# Reshaping a minibinder for a Streptomyces NTF2 family protein

The target is a nuclear transport factor 2 (NTF2) family protein from an unclassified Streptomyces.

Target sequence: MSNISTHKAMDRAFNERDWETVKKLLHPDCAFTDQPRAHTSKGIQEAVADMQNWVRGFSDARAEQIRYIDGGATTVALFQGRGINDGPLGEQQPATNKRMDVAFCEVMHYDEAGKVTGGELYYDALTQLIQLGLAQPPTMG

Starting binder sequence: SRTETEEVIFIANVLHGLLQLLKEGKEDEIEKILKKLTKEEFEKLQQFTKANLPAAAAKAIIQSSDETREYIKGLAKMTQFLDKFGEKFIDKN

This is the structural model for those sequences.
Amino acid sequence: MSNISTHKAMDRAFNERDWETVKKLLHPDCAFTDQPRAHTSKGIQEAVADMQNWVRGFSDARAEQIRYIDGGATTVALFQGRGINDGPLGEQQPATNKRMDVAFCEVMHYDEAGKVTGGELYYDALTQLIQLGLAQPPTMG
Amino acid sequence: SRTETEEVIFIANVLHGLLQLLKEGKEDEIEKILKKLTKEEFEKLQQFTKANLPAAAAKAIIQSSDETREYIKGLAKMTQFLDKFGEKFIDKN
Repeated sequence: MSNISTHKAMDRAFNERDWETVKKLLHPDCAFTDQPRAHTSKGIQEAVADMQNWVRGFSDARAEQIRYIDGGATTVALFQGRGINDGPLGEQQPATNKRMDVAFCEVMHYDEAGKVTGGELYYDALTQLIQLGLAQPPTMG
Repeated sequence: SRTETEEVIFIANVLHGLLQLLKEGKEDEIEKILKKLTKEEFEKLQQFTKANLPAAAAKAIIQSSDETREYIKGLAKMTQFLDKFGEKFIDKN
């Protein structure tokens, strides 16, 4: 299976909540960085847990309108990440019940066996938090 | 004292206010705010600002609009401003 086909399978698996497929495609030593959060998930269990945390915050979370760029040993998915914030964000931020619809840039890297060794997630987190009503400029003080 | 999510929300609110000040040409007010941040908060602001830019830029390539282009310009200008401020701040602390 080509690296780009693996990236497509990963995004489909997320949309379907097919965590067994995600685990199968990941290298045991994988590392994924959520760039706006500056958070790195290390290994298969942490990587899956981070994906599940997205779904916990947005139970209808989906990557939609996905376009792929095939860079060989690196692939990129560009998509709109969409969902209603109907669950908590992290440990203590309660649901806002507002909709997220923002751009994502999802980068994945591969070993020679075609396993996903890691990736970086970039997204318009400022717009996301504004859409959720969580980011507003303070009154100038 | 803040959880990870609370910290991201705090940084996002700072960035949103700074982008408005930058649009208004109020760089002295931006510097006053940046001086109130801890080193850790400033570094997280730098990282957060940079981390939003690739997705916003990719959207502009696919689906261009004046609003998207102005937002991207704001993020790019703020990234440069924070880099310059960080060099000055680190050199003096």

Every structure and binding outcome here comes from computation, not from experiment.

## Round 1: Ala12→Val and Asn52→Thr

What happens when the binder takes Ala12→Val in helix 1 and Asn52→Thr in helix 3? Predicted affinity decreases, so the starting sequence remains the working design.

Val12 presses against the target's Leu126 and Leu129, which alanine only grazes, while binder Ile9 loses Leu129. Thr52 keeps asparagine's contact with target Asp124 but gives up its packing against Ala125 and its hydrogen bonds to the backbone of Ala125 and Leu126. This round alone cannot say which substitution is responsible.

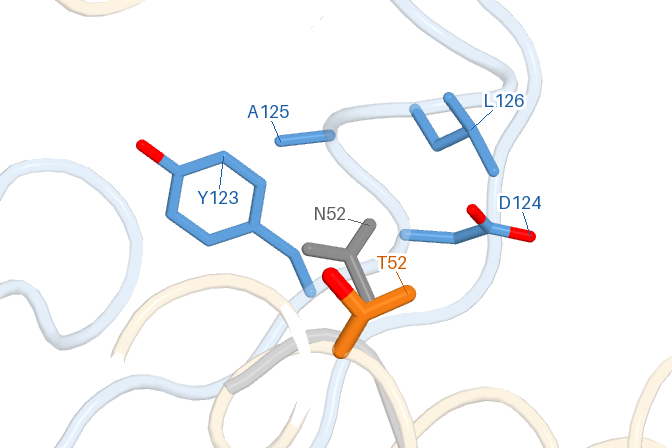
Asn52→Thr beside target Tyr123, Asp124, Ala125 and Leu126, with the old side chain in gray, the new one in orange and target residues in blue. In every panel, a dashed line is a polar contact in that particular model; the text counts only contacts that most of the models share.

## Round 2: Gly17→Asp

Does Gly17→Asp, which adds a negative charge to helix 1, help? No, predicted affinity decreases, and glycine stays.

Neither residue makes a lasting contact with the target, but the binder's neighboring His16 loses its contact with target Leu126. The cost may therefore be indirect, coming from a disturbance next door.

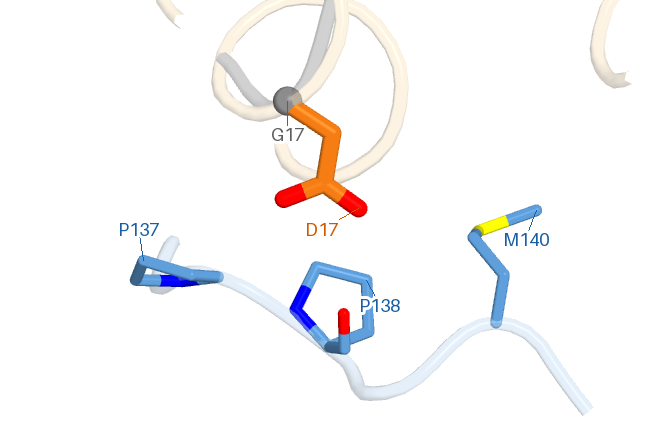
Gly17→Asp with target Pro137, Pro138 and Met140.

## Round 3: Ala55→Trp

How does helix 3 respond to Ala55→Trp? The substitution decreases predicted affinity and is dropped.

Alanine sits against target Ala103, Phe104 and Tyr123, and tryptophan trades Phe104 for Asp124. Although binder Gln47 gains target Ala38, the binder's Lys59, Ile62 and Tyr71 lose their packing against Ala103, Arg67 and Asp124, respectively. The bulky ring probably fits only by displacing its surroundings.

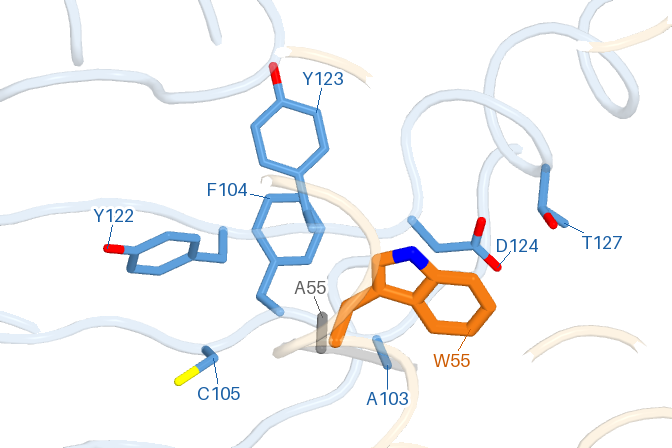
Ala55→Trp among target residues including Ala103, Phe104, Tyr123 and Asp124.

## Round 4: Asn52→Thr

What does Asn52→Thr do by itself? Predicted affinity increases, and Thr52 enters the working design.

Threonine again touches only target Asp124, forgoing asparagine's hydrogen bonds to the Ala125 and Leu126 backbone. This time, binder Tyr71 gains a hydrogen bond to target Thr127, which may help repay the loss. The result also points to Val12 as the liability in round 1, at least alongside Thr52. A useful substitution can be hidden by its partner.

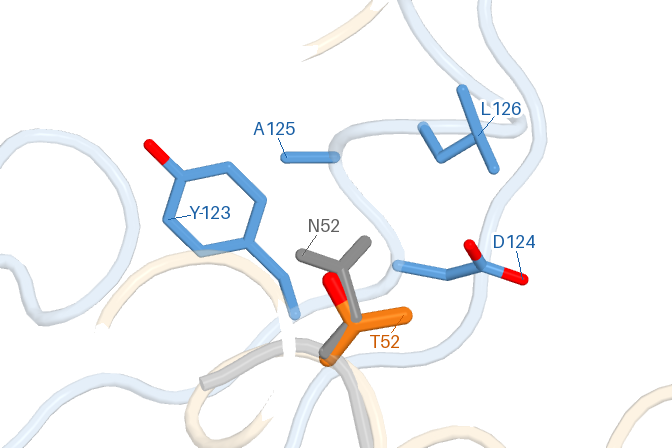
Asn52→Thr next to the target stretch from Tyr123 to Leu126.

## Round 5: His16→Tyr

What comes of exchanging one ring for another in helix 1, with His16→Tyr? The exchange increases predicted affinity, and Tyr16 is carried forward.

Histidine lies against the target's Leu126, Ile130, Gln136 and Pro137. Tyrosine keeps them all and adds Ala135. This patch, where a target helix meets the following loop, is largely nonpolar, and the larger ring plausibly covers it more fully.

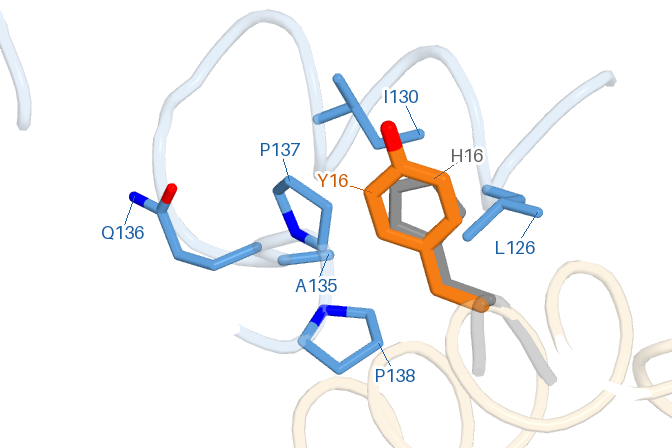
His16→Tyr with target Leu126, Ile130 and the loop from Ala135 to Pro138.

## Round 6: Tyr16→Lys

Can a flexible, charged side chain serve here, as in Tyr16→Lys? Predicted affinity decreases sharply, and the working design keeps tyrosine.

Lysine still reaches target Ile130, Gln136 and Pro137 but lets go of Leu126 and Ala135. Its slender chain offers no flat face, and its charge is probably costly to bring near a greasy surface.

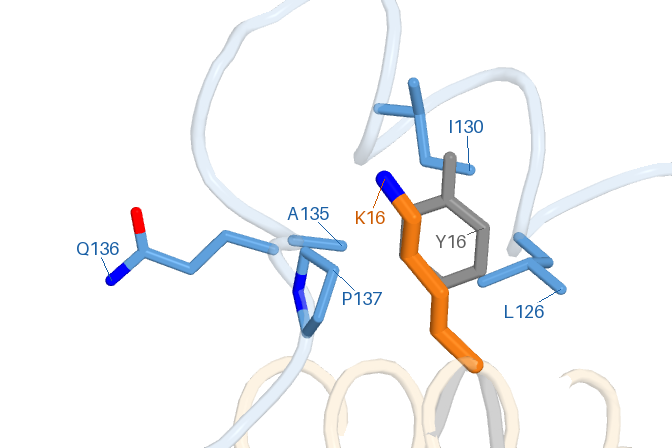
Tyr16→Lys with target Leu126, Ile130, Ala135, Gln136 and Pro137.

## Round 7: Ala51→Tyr

What is the effect of Ala51→Tyr in helix 3? It brings a large decrease in predicted affinity and is set aside.

Ala51 nestles against the target's Gln35 and Pro36. With tyrosine there, the binder cannot be placed reliably on the target, so there are no new contacts to interpret. A reasonable guess is that a space suited to a methyl group cannot hold a ring.

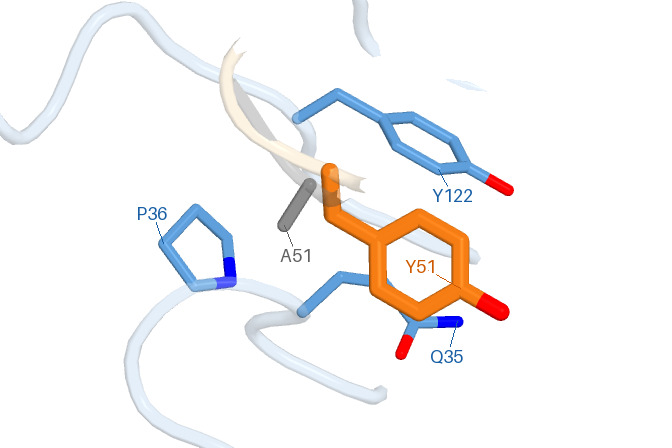
Ala51→Tyr near target Gln35, Pro36 and Tyr122.

## Round 8: Ala12→Phe

Does Ala12→Phe suit helix 1? Predicted affinity decreases steeply, leaving alanine in place.

In the working design, Ala12 contacts target Leu129. Phenylalanine also reaches Leu126, Ile130, Leu134 and Ala135, and further contacts appear elsewhere, but binder Ile9 loses target Leu129 and binder Tyr16 loses target Gln136. As with valine, the added bulk seems to intrude on its neighbors' packing. Touching more of the target need not mean fitting it better.

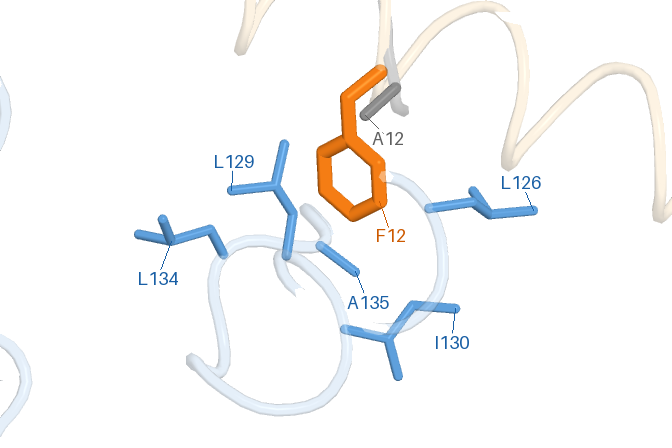
Ala12→Phe among target Leu126, Leu129, Ile130, Leu134 and Ala135.

## Round 9: Tyr16→Leu and Gly17→Ala

How do the adjacent substitutions Tyr16→Leu and Gly17→Ala fare? Together they greatly decrease predicted affinity, and neither is kept.

Leucine touches the same target residues as tyrosine, and Ala17, like glycine, only brushes target Pro138. Binder Ala12 loses target Leu129, but the contacts hardly explain so large a change. Leucine may lack the shape of a flat ring, although a cost from Ala17 cannot be excluded.

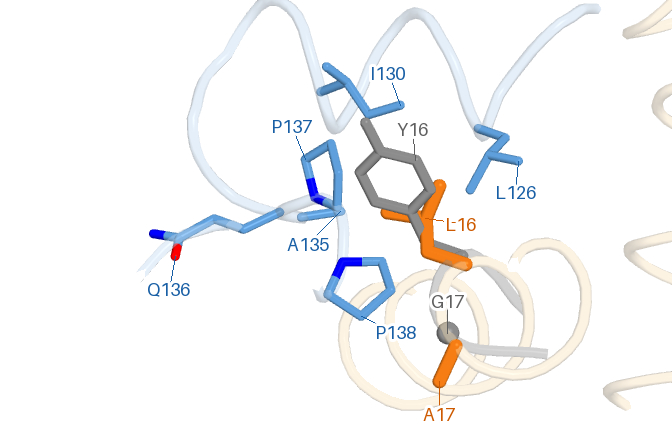
Tyr16→Leu and Gly17→Ala with target Leu126, Ile130 and Ala135 through Pro138.

## Round 10: Tyr71→Phe

What follows when Tyr71→Phe removes a hydroxyl group from helix 4? Predicted affinity decreases by a wide margin, so Tyr71 stays.

Tyrosine hydrogen-bonds to the target's Asp124 and Thr127. Phenylalanine still rests on Asp124 and picks up Leu126, but it can make neither bond. The likely problem is that the target's carboxylate now faces a nonpolar ring where it had a hydrogen-bond donor.

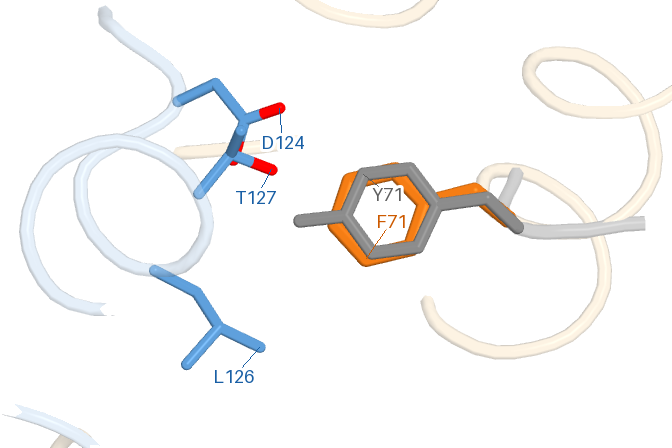
Tyr71→Phe beside target Asp124, Leu126 and Thr127.

## Round 11: Tyr16→Asn

How does a short amide perform in helix 1, through Tyr16→Asn? There is a decrease in predicted affinity, and the working design is unchanged.

Asparagine keeps target Leu126 and forms a hydrogen bond to the Gln136 backbone, but loses the ring's packing against Ile130 and Ala135 through Pro137. Binder Glu4 also stops packing against target His39. The new bond may explain why asparagine costs less than lysine.

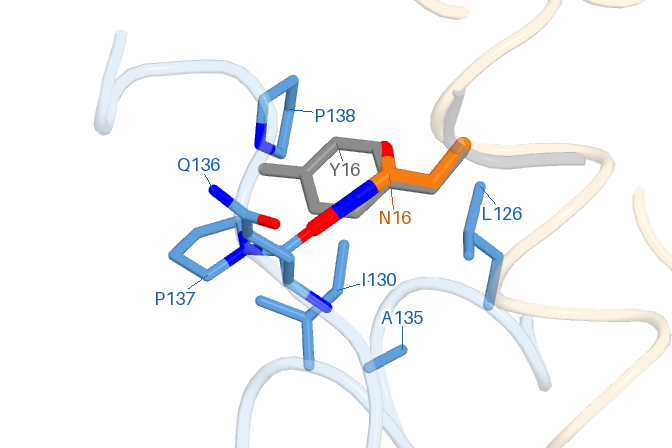
Tyr16→Asn with target residues including Leu126, Ile130 and Gln136.

## Round 12: Phe48→Met

What about Phe48→Met, a swap between hydrophobic residues in helix 3? Predicted affinity decreases strongly, and phenylalanine is retained.

Phe48 bridges two parts of the target, Pro36 on one side and Ala125 and Leu126 on the other. Methionine manages only a glancing contact with Pro36. Spanning this gap appears to take the breadth of a rigid ring as well as nonpolar character.

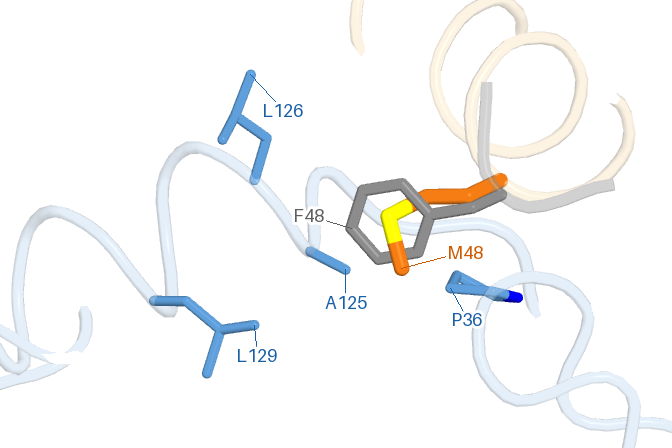
Phe48→Met with target Pro36, Ala125, Leu126 and Leu129.

## Round 13: Tyr16→Gln and Ala58→Leu

Where does pairing Tyr16→Gln in helix 1 with Ala58→Leu in helix 3 lead? To a large decrease in predicted affinity, so both are discarded.

Gln16 hydrogen-bonds to the backbone of target Gln136 and touches Pro138, but leaves Leu126, Ile130, Ala135 and Pro137. Leu58 keeps alanine's contact with target Leu78 and adds Cys105, while binder Ile9 and Ala12 both lose target Leu129. Earlier rounds make the missing tyrosine a suspect, but its share cannot be separated from that of Leu58.

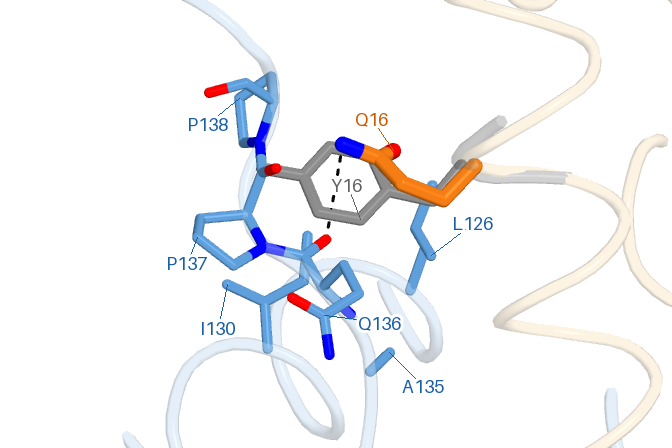
Tyr16→Gln with target Leu126, Ile130 and Ala135 through Pro138.

## Round 14: Tyr71→Pro

What does Tyr71→Pro do in helix 4? It decreases predicted affinity and is not adopted.

Proline has no stable contact with the target, so the hydrogen bonds to Asp124 and Thr127 vanish. Other contacts rearrange: binder Ala55 leaves target Ala103 and Phe104 for Asp124, and the backbone of binder Ile61 gains a hydrogen bond to target Arg67. The lost hydroxyl fits both results at position 71, though the contacts do not clearly show why proline costs less than phenylalanine.

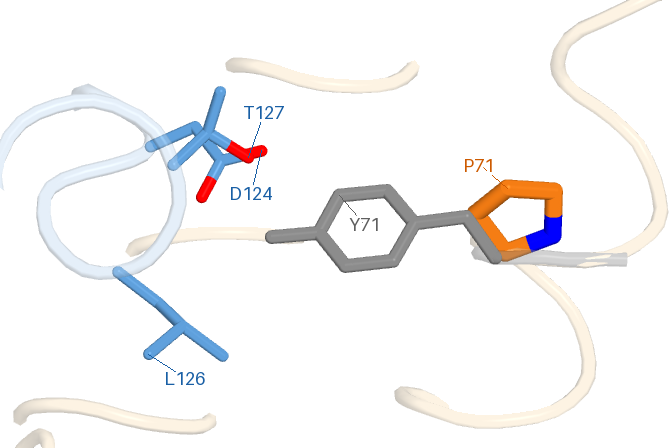
Tyr71→Pro with target Asp124, Leu126 and Thr127.

## Round 15: Ala12→Val and Gly17→Asp

How do Ala12→Val and Gly17→Asp behave together in helix 1? Predicted affinity decreases sharply, and the working design takes neither.

Val12 extends alanine's contact with target Leu129 to Leu126 and Ala135, and Asp17 settles against Pro138, which glycine only skims. Earlier in the helix, however, binder Glu4 loses its hydrogen bond and packing with target His39, and binder Val8 loses target Arg37. The local gains may come at the price of shifting the helix.

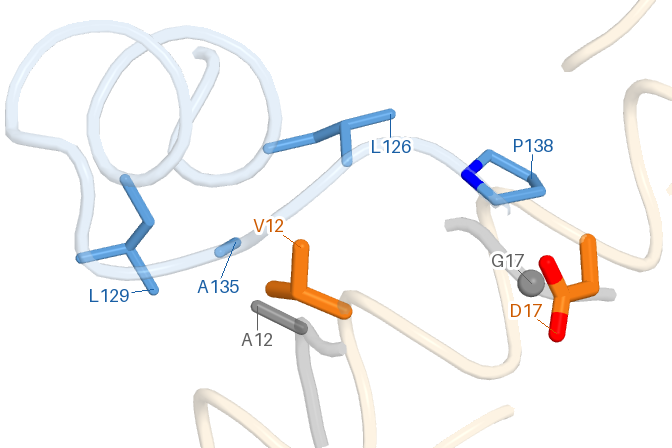
Ala12→Val and Gly17→Asp with target Leu126, Leu129, Ala135 and Pro138.

## Round 16: Ala51→Gly

What if Ala51→Gly trims a methyl group from helix 3? A steep decrease in predicted affinity follows, so Ala51 remains.

Glycine gives up the packing against target Gln35 and Pro36 and instead makes a backbone-to-backbone hydrogen bond with Tyr123. Binder Glu4 and Ile9 also lose target His39 and Leu129, respectively. With both tyrosine and glycine faring poorly, alanine looks well matched to the space, and its preference for helices may help too.

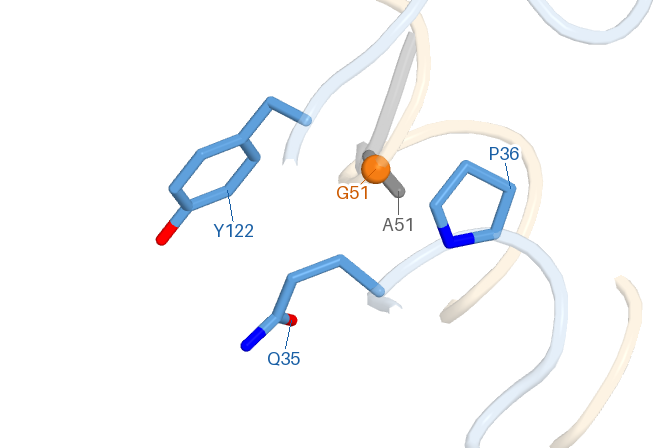
Ala51→Gly near target Gln35, Pro36 and Tyr122.

## Round 17: Ala55→Leu

Is Ala55→Leu a useful change to helix 3? Predicted affinity decreases greatly, and leucine is rejected.

Leu55 keeps target Ala103 and Tyr123, loses Phe104 and gains Cys105 and Tyr122. As with tryptophan, binder Lys59 loses target Ala103, and binder Tyr71 is disturbed, here losing its hydrogen bond to target Thr127. Crowding is again plausible, but shape must also be considered, since the larger tryptophan costs less in the starting design.

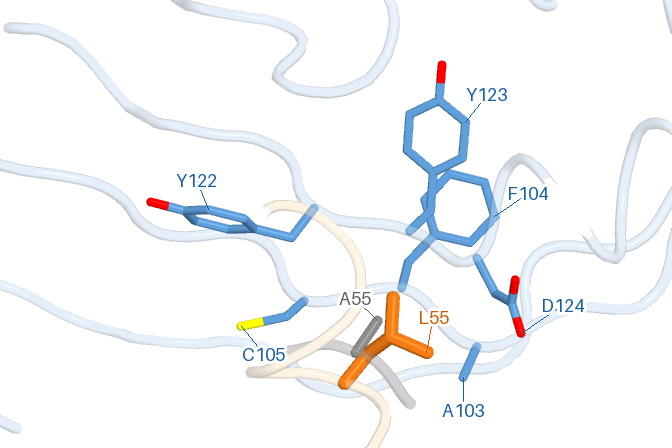
Ala55→Leu with target Ala103 through Cys105 and Tyr122 through Asp124.

## Round 18: Gln20→Tyr and Ala55→Gly

What results from Gln20→Tyr in helix 1 combined with Ala55→Gly in helix 3? Predicted affinity increases, and both join the working design.

Gln20 has no consistent partner, whereas tyrosine reaches target Pro138 and Met140, nonpolar residues that suit a ring. Gly55 gives up alanine's packing and only lightly touches the target. Binder Ile61 and Ile62 gain target Leu78 and Phe79, respectively, while binder Lys59 loses target Ala103. The benefit could come from the new ring, a resettled helix 3, or both.

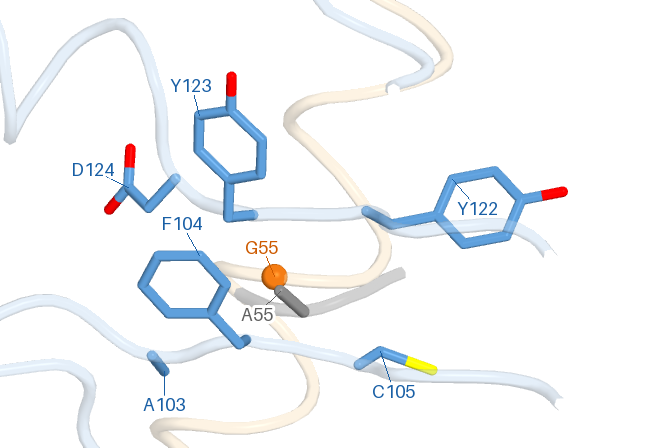
Ala55→Gly with target Ala103 through Cys105 and Tyr122 through Asp124.

## Round 19: Pro54→Val

How does Pro54→Val affect helix 3? It yields an increase in predicted affinity and is kept.

Proline touches target Tyr122, and valine adds Cys105. Elsewhere, binder Thr5 gains a hydrogen bond to the backbone of target Leu89, binder Lys59 regains target Ala103, and binder Ala58 loses target Leu78. Valine may fit the target's strands more closely, and it restores a backbone NH that could steady the helix.

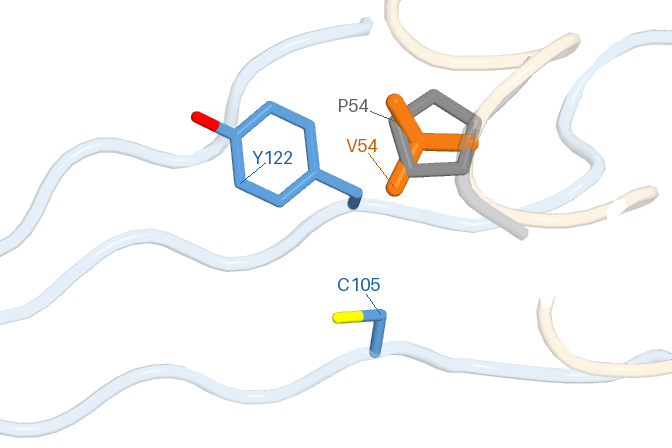
Pro54→Val beside target Cys105 and Tyr122.

## The final design

The best design carries His16→Tyr, Gln20→Tyr, Asn52→Thr, Pro54→Val and Ala55→Gly. Its predicted affinity is far higher than that of the starting binder, and its interface is modelled with confidence.

Final binder sequence: SRTETEEVIFIANVLYGLLYLLKEGKEDEIEKILKKLTKEEFEKLQQFTKATLVGAAAKAIIQSSDETREYIKGLAKMTQFLDKFGEKFIDKN

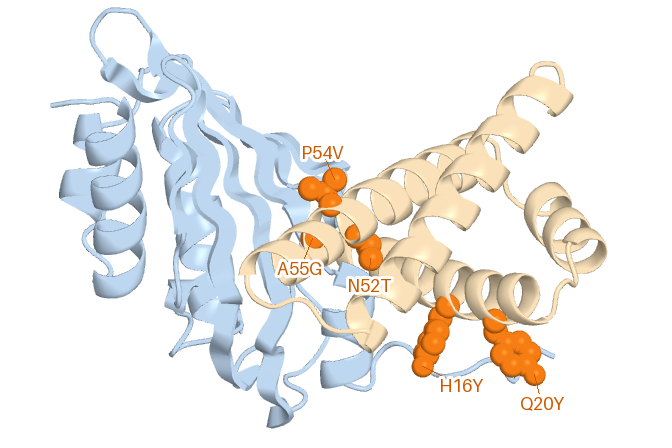
The whole final complex, with the target in pale blue, the binder in pale orange and side chains that differ from the start as orange spheres.

## What this target wants from a binder

Along binder helix 1, the predictions favor nonpolar coverage of the target's Leu126, Leu129, Ile130 and the following loop. Tyrosine is the best residue tried at position 16, supported by Ile9, Leu15 and a small Ala12. Polar contacts frame this patch, though none is varied directly: binder Glu4 forms a salt bridge with target Arg37 and a hydrogen bond with His39, while binder Thr5 and Asn13 bond to the target's backbone.

In binder helix 3, the predictions favor an aromatic Phe48 between target Pro36 and Leu126, alanine at 51, and compact, branched Thr52 and Val54. Gly55 and helix 1's Tyr20 are supported only as a pair. In helix 4, they favor Tyr71, whose hydroxyl bonds to target Asp124 and Thr127.

The changes to avoid, going by predicted affinity, are added bulk at binder positions 12, 51 and 55, glycine at 51, aspartate at 17, loss of the ring at 16 or 48, and loss of the hydroxyl at 71. Larger side chains often gain contacts here while disrupting others, so each substitution is best judged across the whole interface.